Q: How does this 69-residue minibinder sit on its target, a HAD hydrolase-like protein from Bacillaceae?

Target: MKAAMIFDLDGTLFQTHRILEGALHDAFEYLKDEGIWTGEVPVFSYREIMAGSFASMWAHLLPDDKVIQNKVNERFQAKLLQNALNGKGDLFSHAEELLSYLADRGSLIIVISNGSTHYIQTIVEHYSLDRWISSIYSLQDMETNNKGDAIRRVKEDHDLTHGVVIGDSIQDFQGAEENHFLSFGCAFGFSEEQELLEADIVVEDLMGIKTYLEKVK

Starting binder: MKTPEELIEMFRKRFSPDPELSERIAEKAEEELKKSGGEEGAYYRIKLTPLRLVADVLFPEEQRRKENQ

The two are predicted to dock like this:
């Protein structure tokens, strides 16, 4: 029997909202300068933005012009990375302590994210999480928006019989269920309360995961 | 909110691709229910039964030590 701990990045390990707002503002200023956007910058909920891909957000908001959609998306993603590298982001509390605890005990640690491989690697390397993370999986590189597909690929690649998915959105919890895995729901992330009802176990911080694992010993 | 019996049935369905594991989880959860006499605190312990069994697989060195004793 073989198992893994499978983490989402954004809203679970990394406080993506800290880098998001400035990048959105910059993107809409660019669109205004290009004469494509008029009026005020829209008010976004973080959850709405993170529920899909950034590319689909631009396609929804902007004229059907893929050149402009791609340009603003590239600018936006570059600005996100710049903000992260300039120290405007942060990990959630206890992220390093939890990952170290799991790795010291021989657990296989996987990260799955909606972001590009480059985005995921940039964040992981910036915080030196590669010390503990065995593999990363990008839904963009897999050309899917279904977390269940990514979790299934992890299950196949590593010959997993069991797994625990840690995330902050209903996609994480449903993806776990599809693969017959357990889920932890992160109440400190960006989920609404109704979404957390789909998780098997809800935690108030990442240390809660360690606490539950110690309790069941 | 599920009853303890509904929770046990949900576990059987969730882990059905591994029938031995599914039955072990259900049996352990039913044992917890019987011991408690249906107490509300037992619901929490029953809910954690799948994690308890998966945790043995997550930490293979600790599992090997248990088997060698």
């Amino acid at each position: 029997m073989k198992a893994a701990m499978i983490f989402d990045l954004d809203g679970t390990l990394f406080q993506t909202h800290r880098i998001l707002e400035g990048a959105l503002h910059d993107a809409f200023e660019y669109l205004k300068d290009e004469g494509i956007w008029t009026g005020e910058v829209p008010v976004f909920s973080y959850r709405e933005i993170m529920a899909g891909s950034f590319a689909s957000m631009w396609a929804h908001l902007l004229p059907d012009d893929k050149v402009i959609q791609n340009k603003v998306n590239e600018r936006f993603q570059a600005k996100l990375l710049q903000n992260a590298l300039n120290g405007k982001g942060d990990l959630f509390s206890h992220a390093e302590e939890l990952l170290s605890y799991l790795a010291d005990r021989g657990s296989l640690i996987i990260v799955i994210s909606n972001g590009s491989t480059h985005y995921i690697q940039t964040i992981v390397e910036h915080y030196s999480l590669d010390r503990w993370i065995s593999s990363i999986y990008s839904l963009q590189d897999m050309e899917t928006n279904n977390k269940g597909d990514a979790i299934r690929r992890v299950k196949e690649d590593h010959d997993l019989t069991h797994g625990v998915v840690i995330g902050d959105s209903i996609q994480d919890f449903q993806g776990a269920e599809e693969n017959h895995f357990l889920s932890f729901g992160c109440a400190f992330g960006f989920s609404e309360e109704q979404e957390l009802l789909e998780a098997d176990i809800v935690v108030e911080d990442l240390m809660g995961i360690k606490t539950y694992l110690e309790k069941v010993k | 909110m599920k009853t303890p019996e509904e929770l046990i049935e949900m576990f059987r369905k969730r882990f059905s691709p591994d029938p031995e594991l599914s039955e072990r989880i259900a049996e352990k959860a039913e044992e917890e229910l019987k011991k408690s006499g249906g107490e509300e605190g037992a619901y929490y312990r029953i809910k954690l039964t799948p994690l308890r069994l998966v945790a043995d697989v997550l930490f293979p060195e600790e599992q090997r030590r248990k088997e060698n004793q």

A: Its third helix lies across a hydrophobic patch that includes target Leu182, Phe184, Ile201, Tyr212, Leu213 and Val216, while its first helix reaches target Glu177, His180 and Asp200. All structures, and the effect of every replacement, come from computed predictions rather than measurements.

Q: What does p.Leu51Asp do in binder helix 3?

A: Predicted binding is far weaker. Leu51 sits amid the target's hydrophobic patch, where burying a charge is probably costly. The variant has no reliable pose, and the starting design remains the current lead.

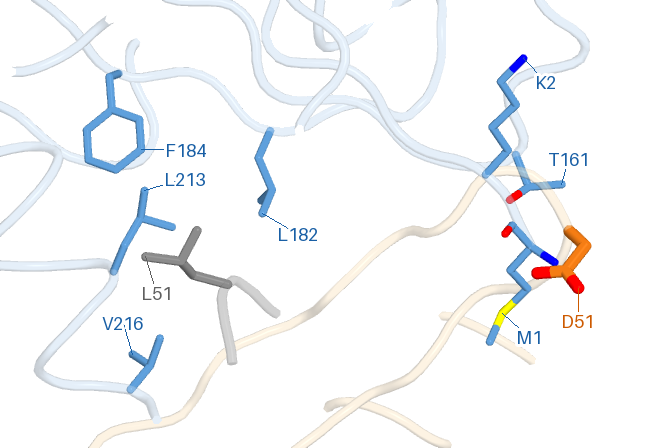
The p.Leu51Asp variant overlaid on the earlier pose near target Leu182, Phe184 and Val216, with the old side chain gray, the new orange and target residues blue. Throughout, dashed lines are the polar contacts of just the one model drawn; the description keeps to bonds found in a majority of the models.

Q: And p.Tyr44Leu with p.Ala55Ile, in the same helix?

A: Predicted affinity is much lower. Binder Tyr44 hydrogen-bonds to target Tyr212 and Lys215, while Ala55 grazes target Leu213 and Val216. The variant cannot be placed with confidence, and neither replacement can be blamed alone.

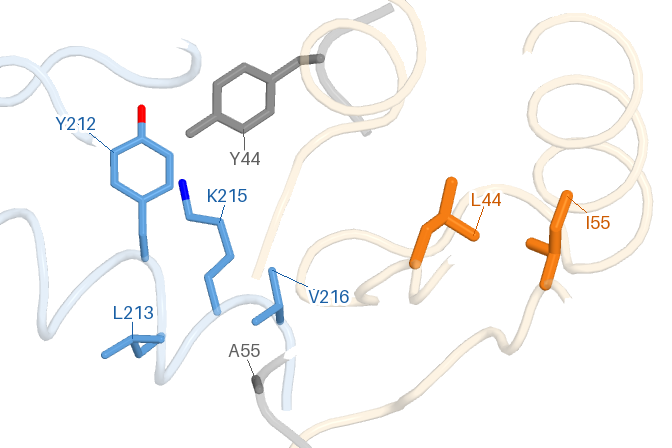
The p.Tyr44Leu and p.Ala55Ile variant overlaid on the earlier pose, beside target Tyr212, Leu213, Lys215 and Val216.

Q: What about p.Tyr44Phe?

A: Predicted binding is stronger, making this the current lead. Phenylalanine gives up the hydrogen bonds but still rests against target Tyr212, suggesting that the ring matters more than the hydroxyl. Elsewhere, target His162 loses binder Val54 and gains a hydrogen bond from binder Asp18.

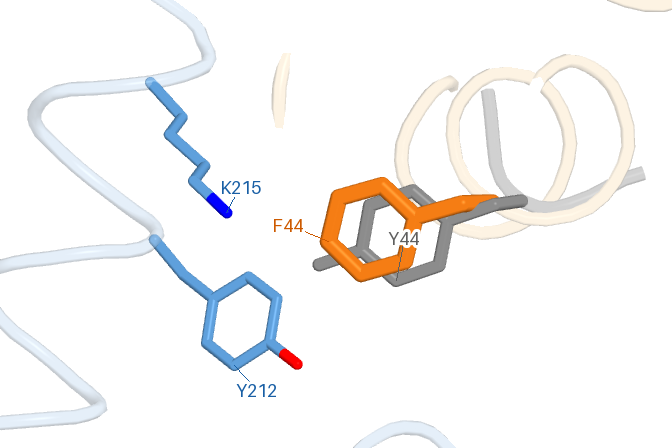
Replacement p.Tyr44Phe beside target Tyr212 and Lys215.

Q: How does p.Glu61Lys fare in helix 4?

A: It lowers predicted affinity. Glutamate brushes target Arg105, whereas lysine brushes Asp104, so the charge reversal may forfeit a weak attraction to the arginine. Binder Arg14 and Phe15 also lose packing, and Asp18 its hydrogen bond.

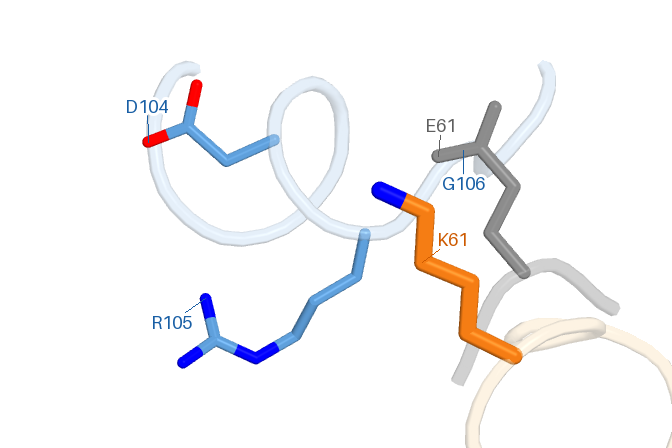
Replacement p.Glu61Lys near target Asp104, Arg105 and Gly106.

Q: What happens with p.Ala55Tyr and p.Val57Phe in helix 3?

A: Predicted affinity is higher, and both join the current lead. Tyr55 reaches target Leu213 and Lys217, where alanine only skimmed Val216. Phe57 keeps target Met1 and His162 but lets go of Lys2 and Ala3, and binder Val54 leaves target Leu182. The larger rings may cover the surface better, though their contributions cannot be separated.

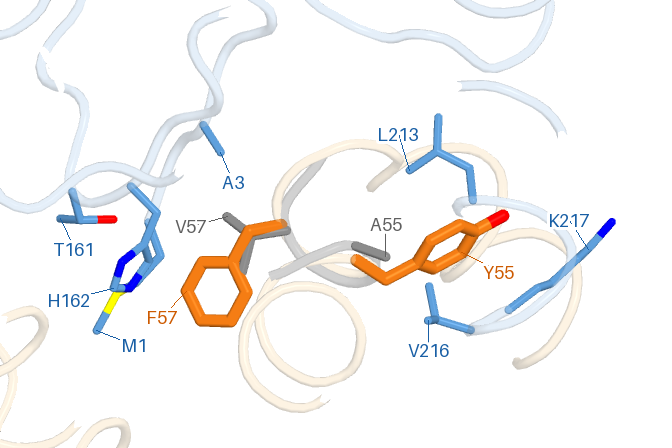
Replacements p.Ala55Tyr and p.Val57Phe with target Met1, His162, Leu213 and Lys217.

Q: And p.Lys13Ser in helix 1, with p.Arg52Leu in helix 3?

A: The pair weakens predicted binding. Binder position 13 still lightly touches target His180, and position 52 still lies against target Val216, so the contacts do not explain the loss.

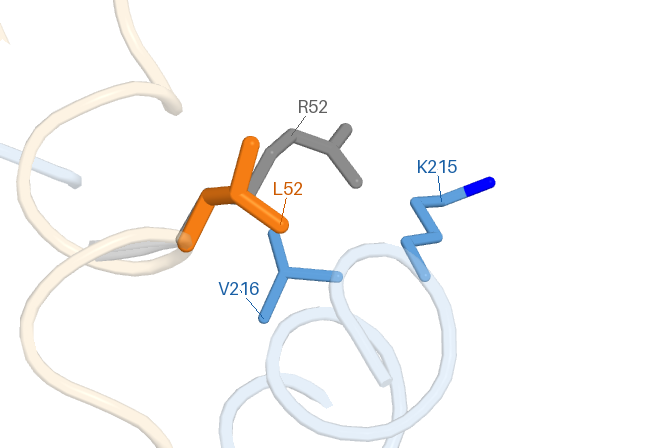
Replacement p.Arg52Leu beside target Lys215 and Val216.

Q: What does p.Phe57Tyr do?

A: Predicted affinity is essentially unchanged, so Phe57 stays. Either ring meets target Met1 and His162, and the added hydroxyl finds no evident partner.

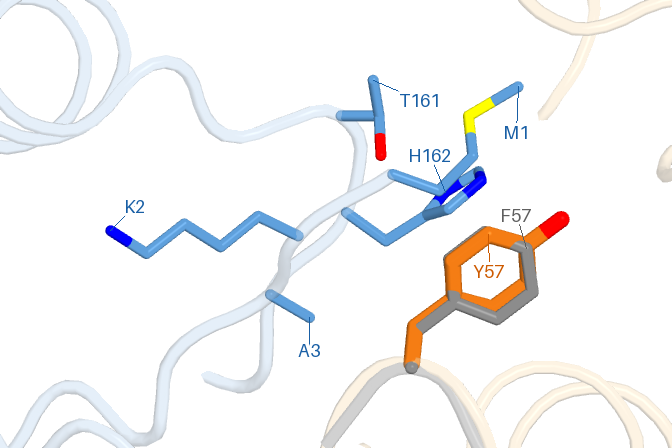
Replacement p.Phe57Tyr near target Met1 and His162.

Q: What about p.Phe59Asp, in the loop after helix 3?

A: Predicted binding becomes much weaker. Phe59 nestles among target Leu102, Arg105, Ser107 and Leu213. Aspartate forms a salt bridge with that arginine, which apparently cannot make up for the ring's lost packing.

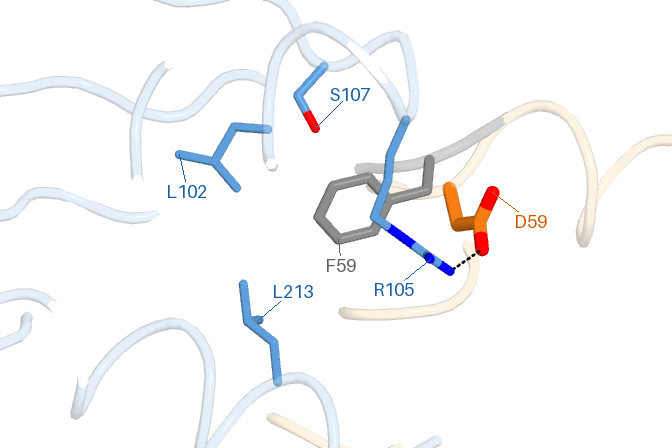
Replacement p.Phe59Asp among target Leu102, Arg105, Ser107 and Leu213.

Q: And p.Lys66Asn in helix 4?

A: Predicted binding is about the same. Neither side chain makes a lasting contact with the target, and the current lead keeps lysine.

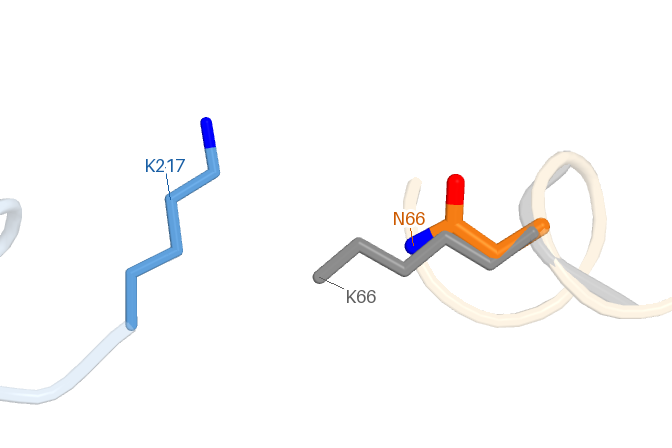
Replacement p.Lys66Asn shown with target Lys217.

Q: How does p.Arg14Gln fare in helix 1?

A: This variant has far lower predicted affinity. Glutamine preserves the hydrogen bonds to target His180 and the Phe181 backbone, but loses arginine's salt bridge to target Asp200 and its packing against Glu177. Reach and positive charge probably both suit this acidic spot.

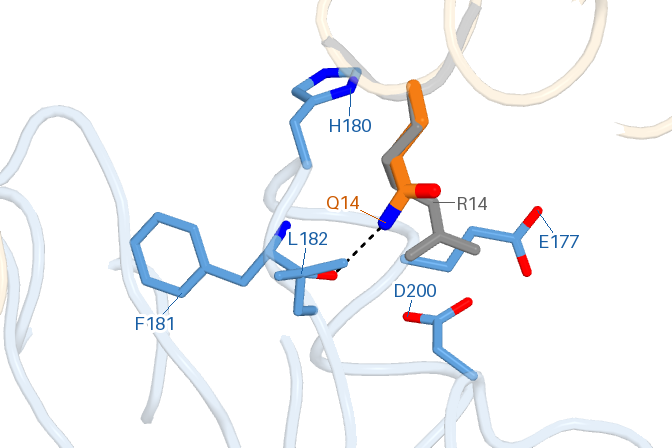
Replacement p.Arg14Gln with target Glu177, His180, Phe181 and Asp200.

Q: What happens with p.Arg52His?

A: Predicted affinity holds steady, and Arg52 stays. Histidine keeps the contact with target Val216 and adds a hydrogen bond to its backbone, without a clear benefit.

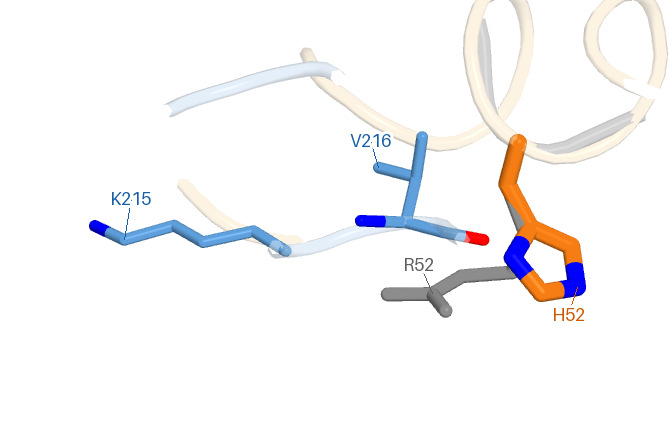
Replacement p.Arg52His beside target Lys215 and Val216.

Q: And p.Phe15Gln in helix 1, together with p.Glu61His?

A: Together they make predicted binding far weaker. Binder position 15 trades packing against target Leu182 for a backbone hydrogen bond to His180, while binder Arg14 loses its hold on target Glu177 and His180. His61 loses glutamate's faint contacts with target Arg105 and Gly106. Disturbing helix 1 is a plausible cause, but neither replacement is tested alone.

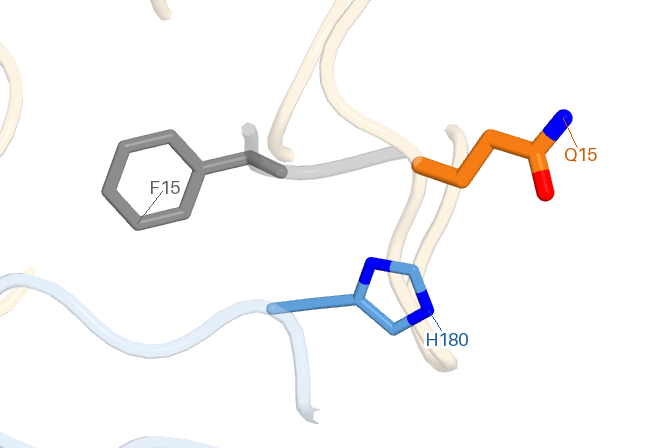
Replacement p.Phe15Gln near target His180, with the old binder overlaid on the new pose.

Q: What does p.Arg14Tyr do?

A: Predicted affinity is again much lower. Of arginine's contacts, only the backbone hydrogen bond to target His180 survives. Binder Phe15 and Asp18 also disengage from target Leu182 and His162, respectively. Bulk seems no substitute for a long, positive side chain.

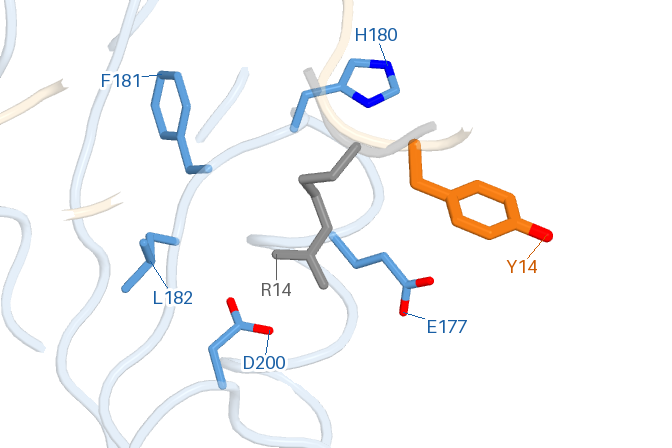
Replacement p.Arg14Tyr with target Glu177, His180, Leu182 and Asp200.

Q: What about p.Pro50Val in helix 3?

A: Predicted binding is stronger, and this variant becomes the current lead. Valine touches target Leu182 less than proline does, but binder Phe11 now meets target Leu182 and Asp200, and binder Lys47 hydrogen-bonds to that aspartate's backbone. Some packing against target His162 and Ile201 is lost. Proline lacks the backbone hydrogen used in helical bonding, so replacing it may let the helix settle differently.

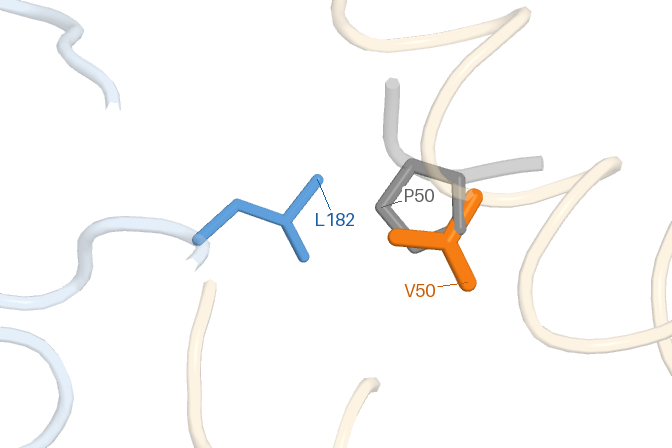
Replacement p.Pro50Val beside target Leu182.

Q: And p.Leu51Ser, with p.Pro60Val in helix 4?

A: Predicted affinity is far lower, and no dependable pose emerges. Binder Pro60 only grazes target Met1, whereas Leu51 fills the hydrophobic patch. A small polar serine plausibly suits that patch poorly, echoing the aspartate variant, although Val60 may contribute.

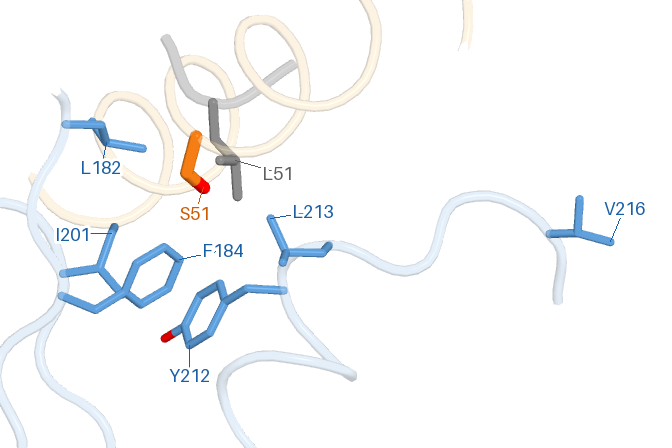
Replacement p.Leu51Ser among target Leu182, Phe184, Ile201, Tyr212 and Val216.

Q: How do p.Phe15Tyr and p.Val50Ile fare?

A: Predicted binding is weaker. Phe15 sits against target Leu182, but tyrosine merely skims it, along with target His180 and Phe181. Ile50, like valine, hardly touches that leucine. Looser packing at binder position 15 may matter, though the pairing leaves this open.

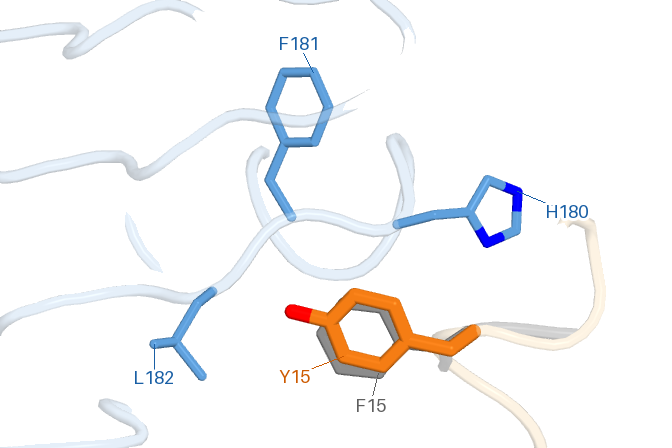
Replacement p.Phe15Tyr near target His180, Phe181 and Leu182.

Q: What happens with p.Arg52Lys, plus p.Glu62Arg in helix 4?

A: There is little change in predicted affinity, so neither is kept. Lys52 stays against target Val216 and adds a hydrogen bond to its backbone, while Arg62 loses glutamate's salt bridge to target Lys217. These effects may be small or may cancel.

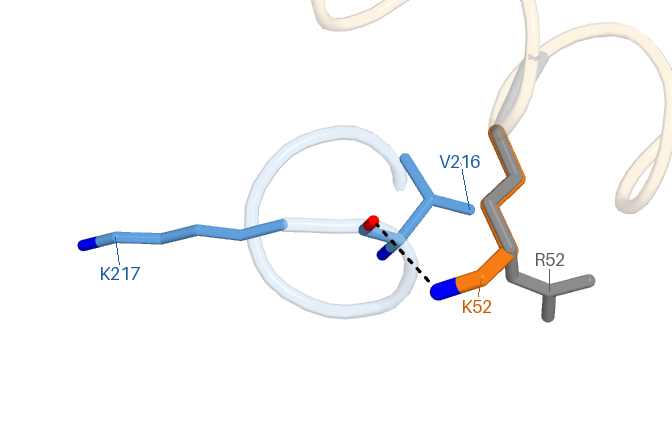
Replacement p.Arg52Lys beside target Val216 and Lys217.

Q: Which design comes out best overall?

A: The one carrying p.Tyr44Phe, p.Pro50Val, p.Ala55Tyr and p.Val57Phe. Its predicted binding is far stronger than the starting design's, and its interface is modelled with confidence.

Final binder: MKTPEELIEMFRKRFSPDPELSERIAEKAEEELKKSGGEEGAYFRIKLTVLRLVYDFLFPEEQRRKENQ

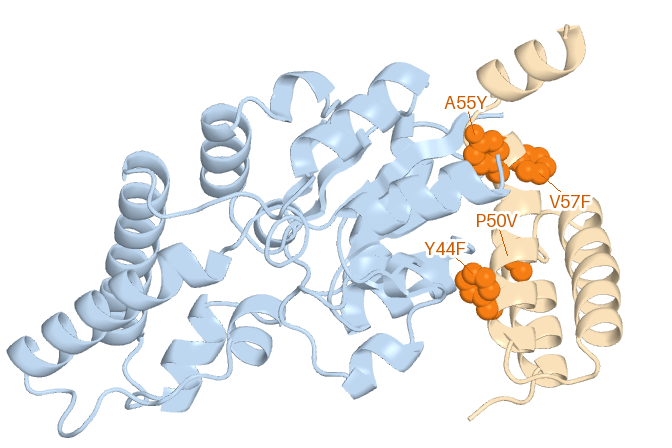
The whole final complex, with the target pale blue, the binder pale orange and side chains that differ from the start as orange spheres.

Q: What does this target want from a binder?

A: The predictions favor a hydrophobic center with a charged anchor beside it. Binder Leu51 fills the patch around target Phe184 and Ile201, binder Phe59 covers target Leu102 and Leu213, and binder Arg14 pairs with target Asp200. Binder Phe15 against target Leu182 also appears useful, though that evidence comes from paired replacements.

On helix 3, they favor phenylalanine over tyrosine at 44, valine over proline at 50, and aromatic rings at 55 and 57 taken together. Binder positions 52, 62 and 66 tolerate some variation. The predictions disfavor polar or charged side chains at 51, aspartate at 59, lysine at 61 and the loss of arginine at 14. In these variants, a new salt bridge or hydrogen bond does not repay the loss of a well-packed ring.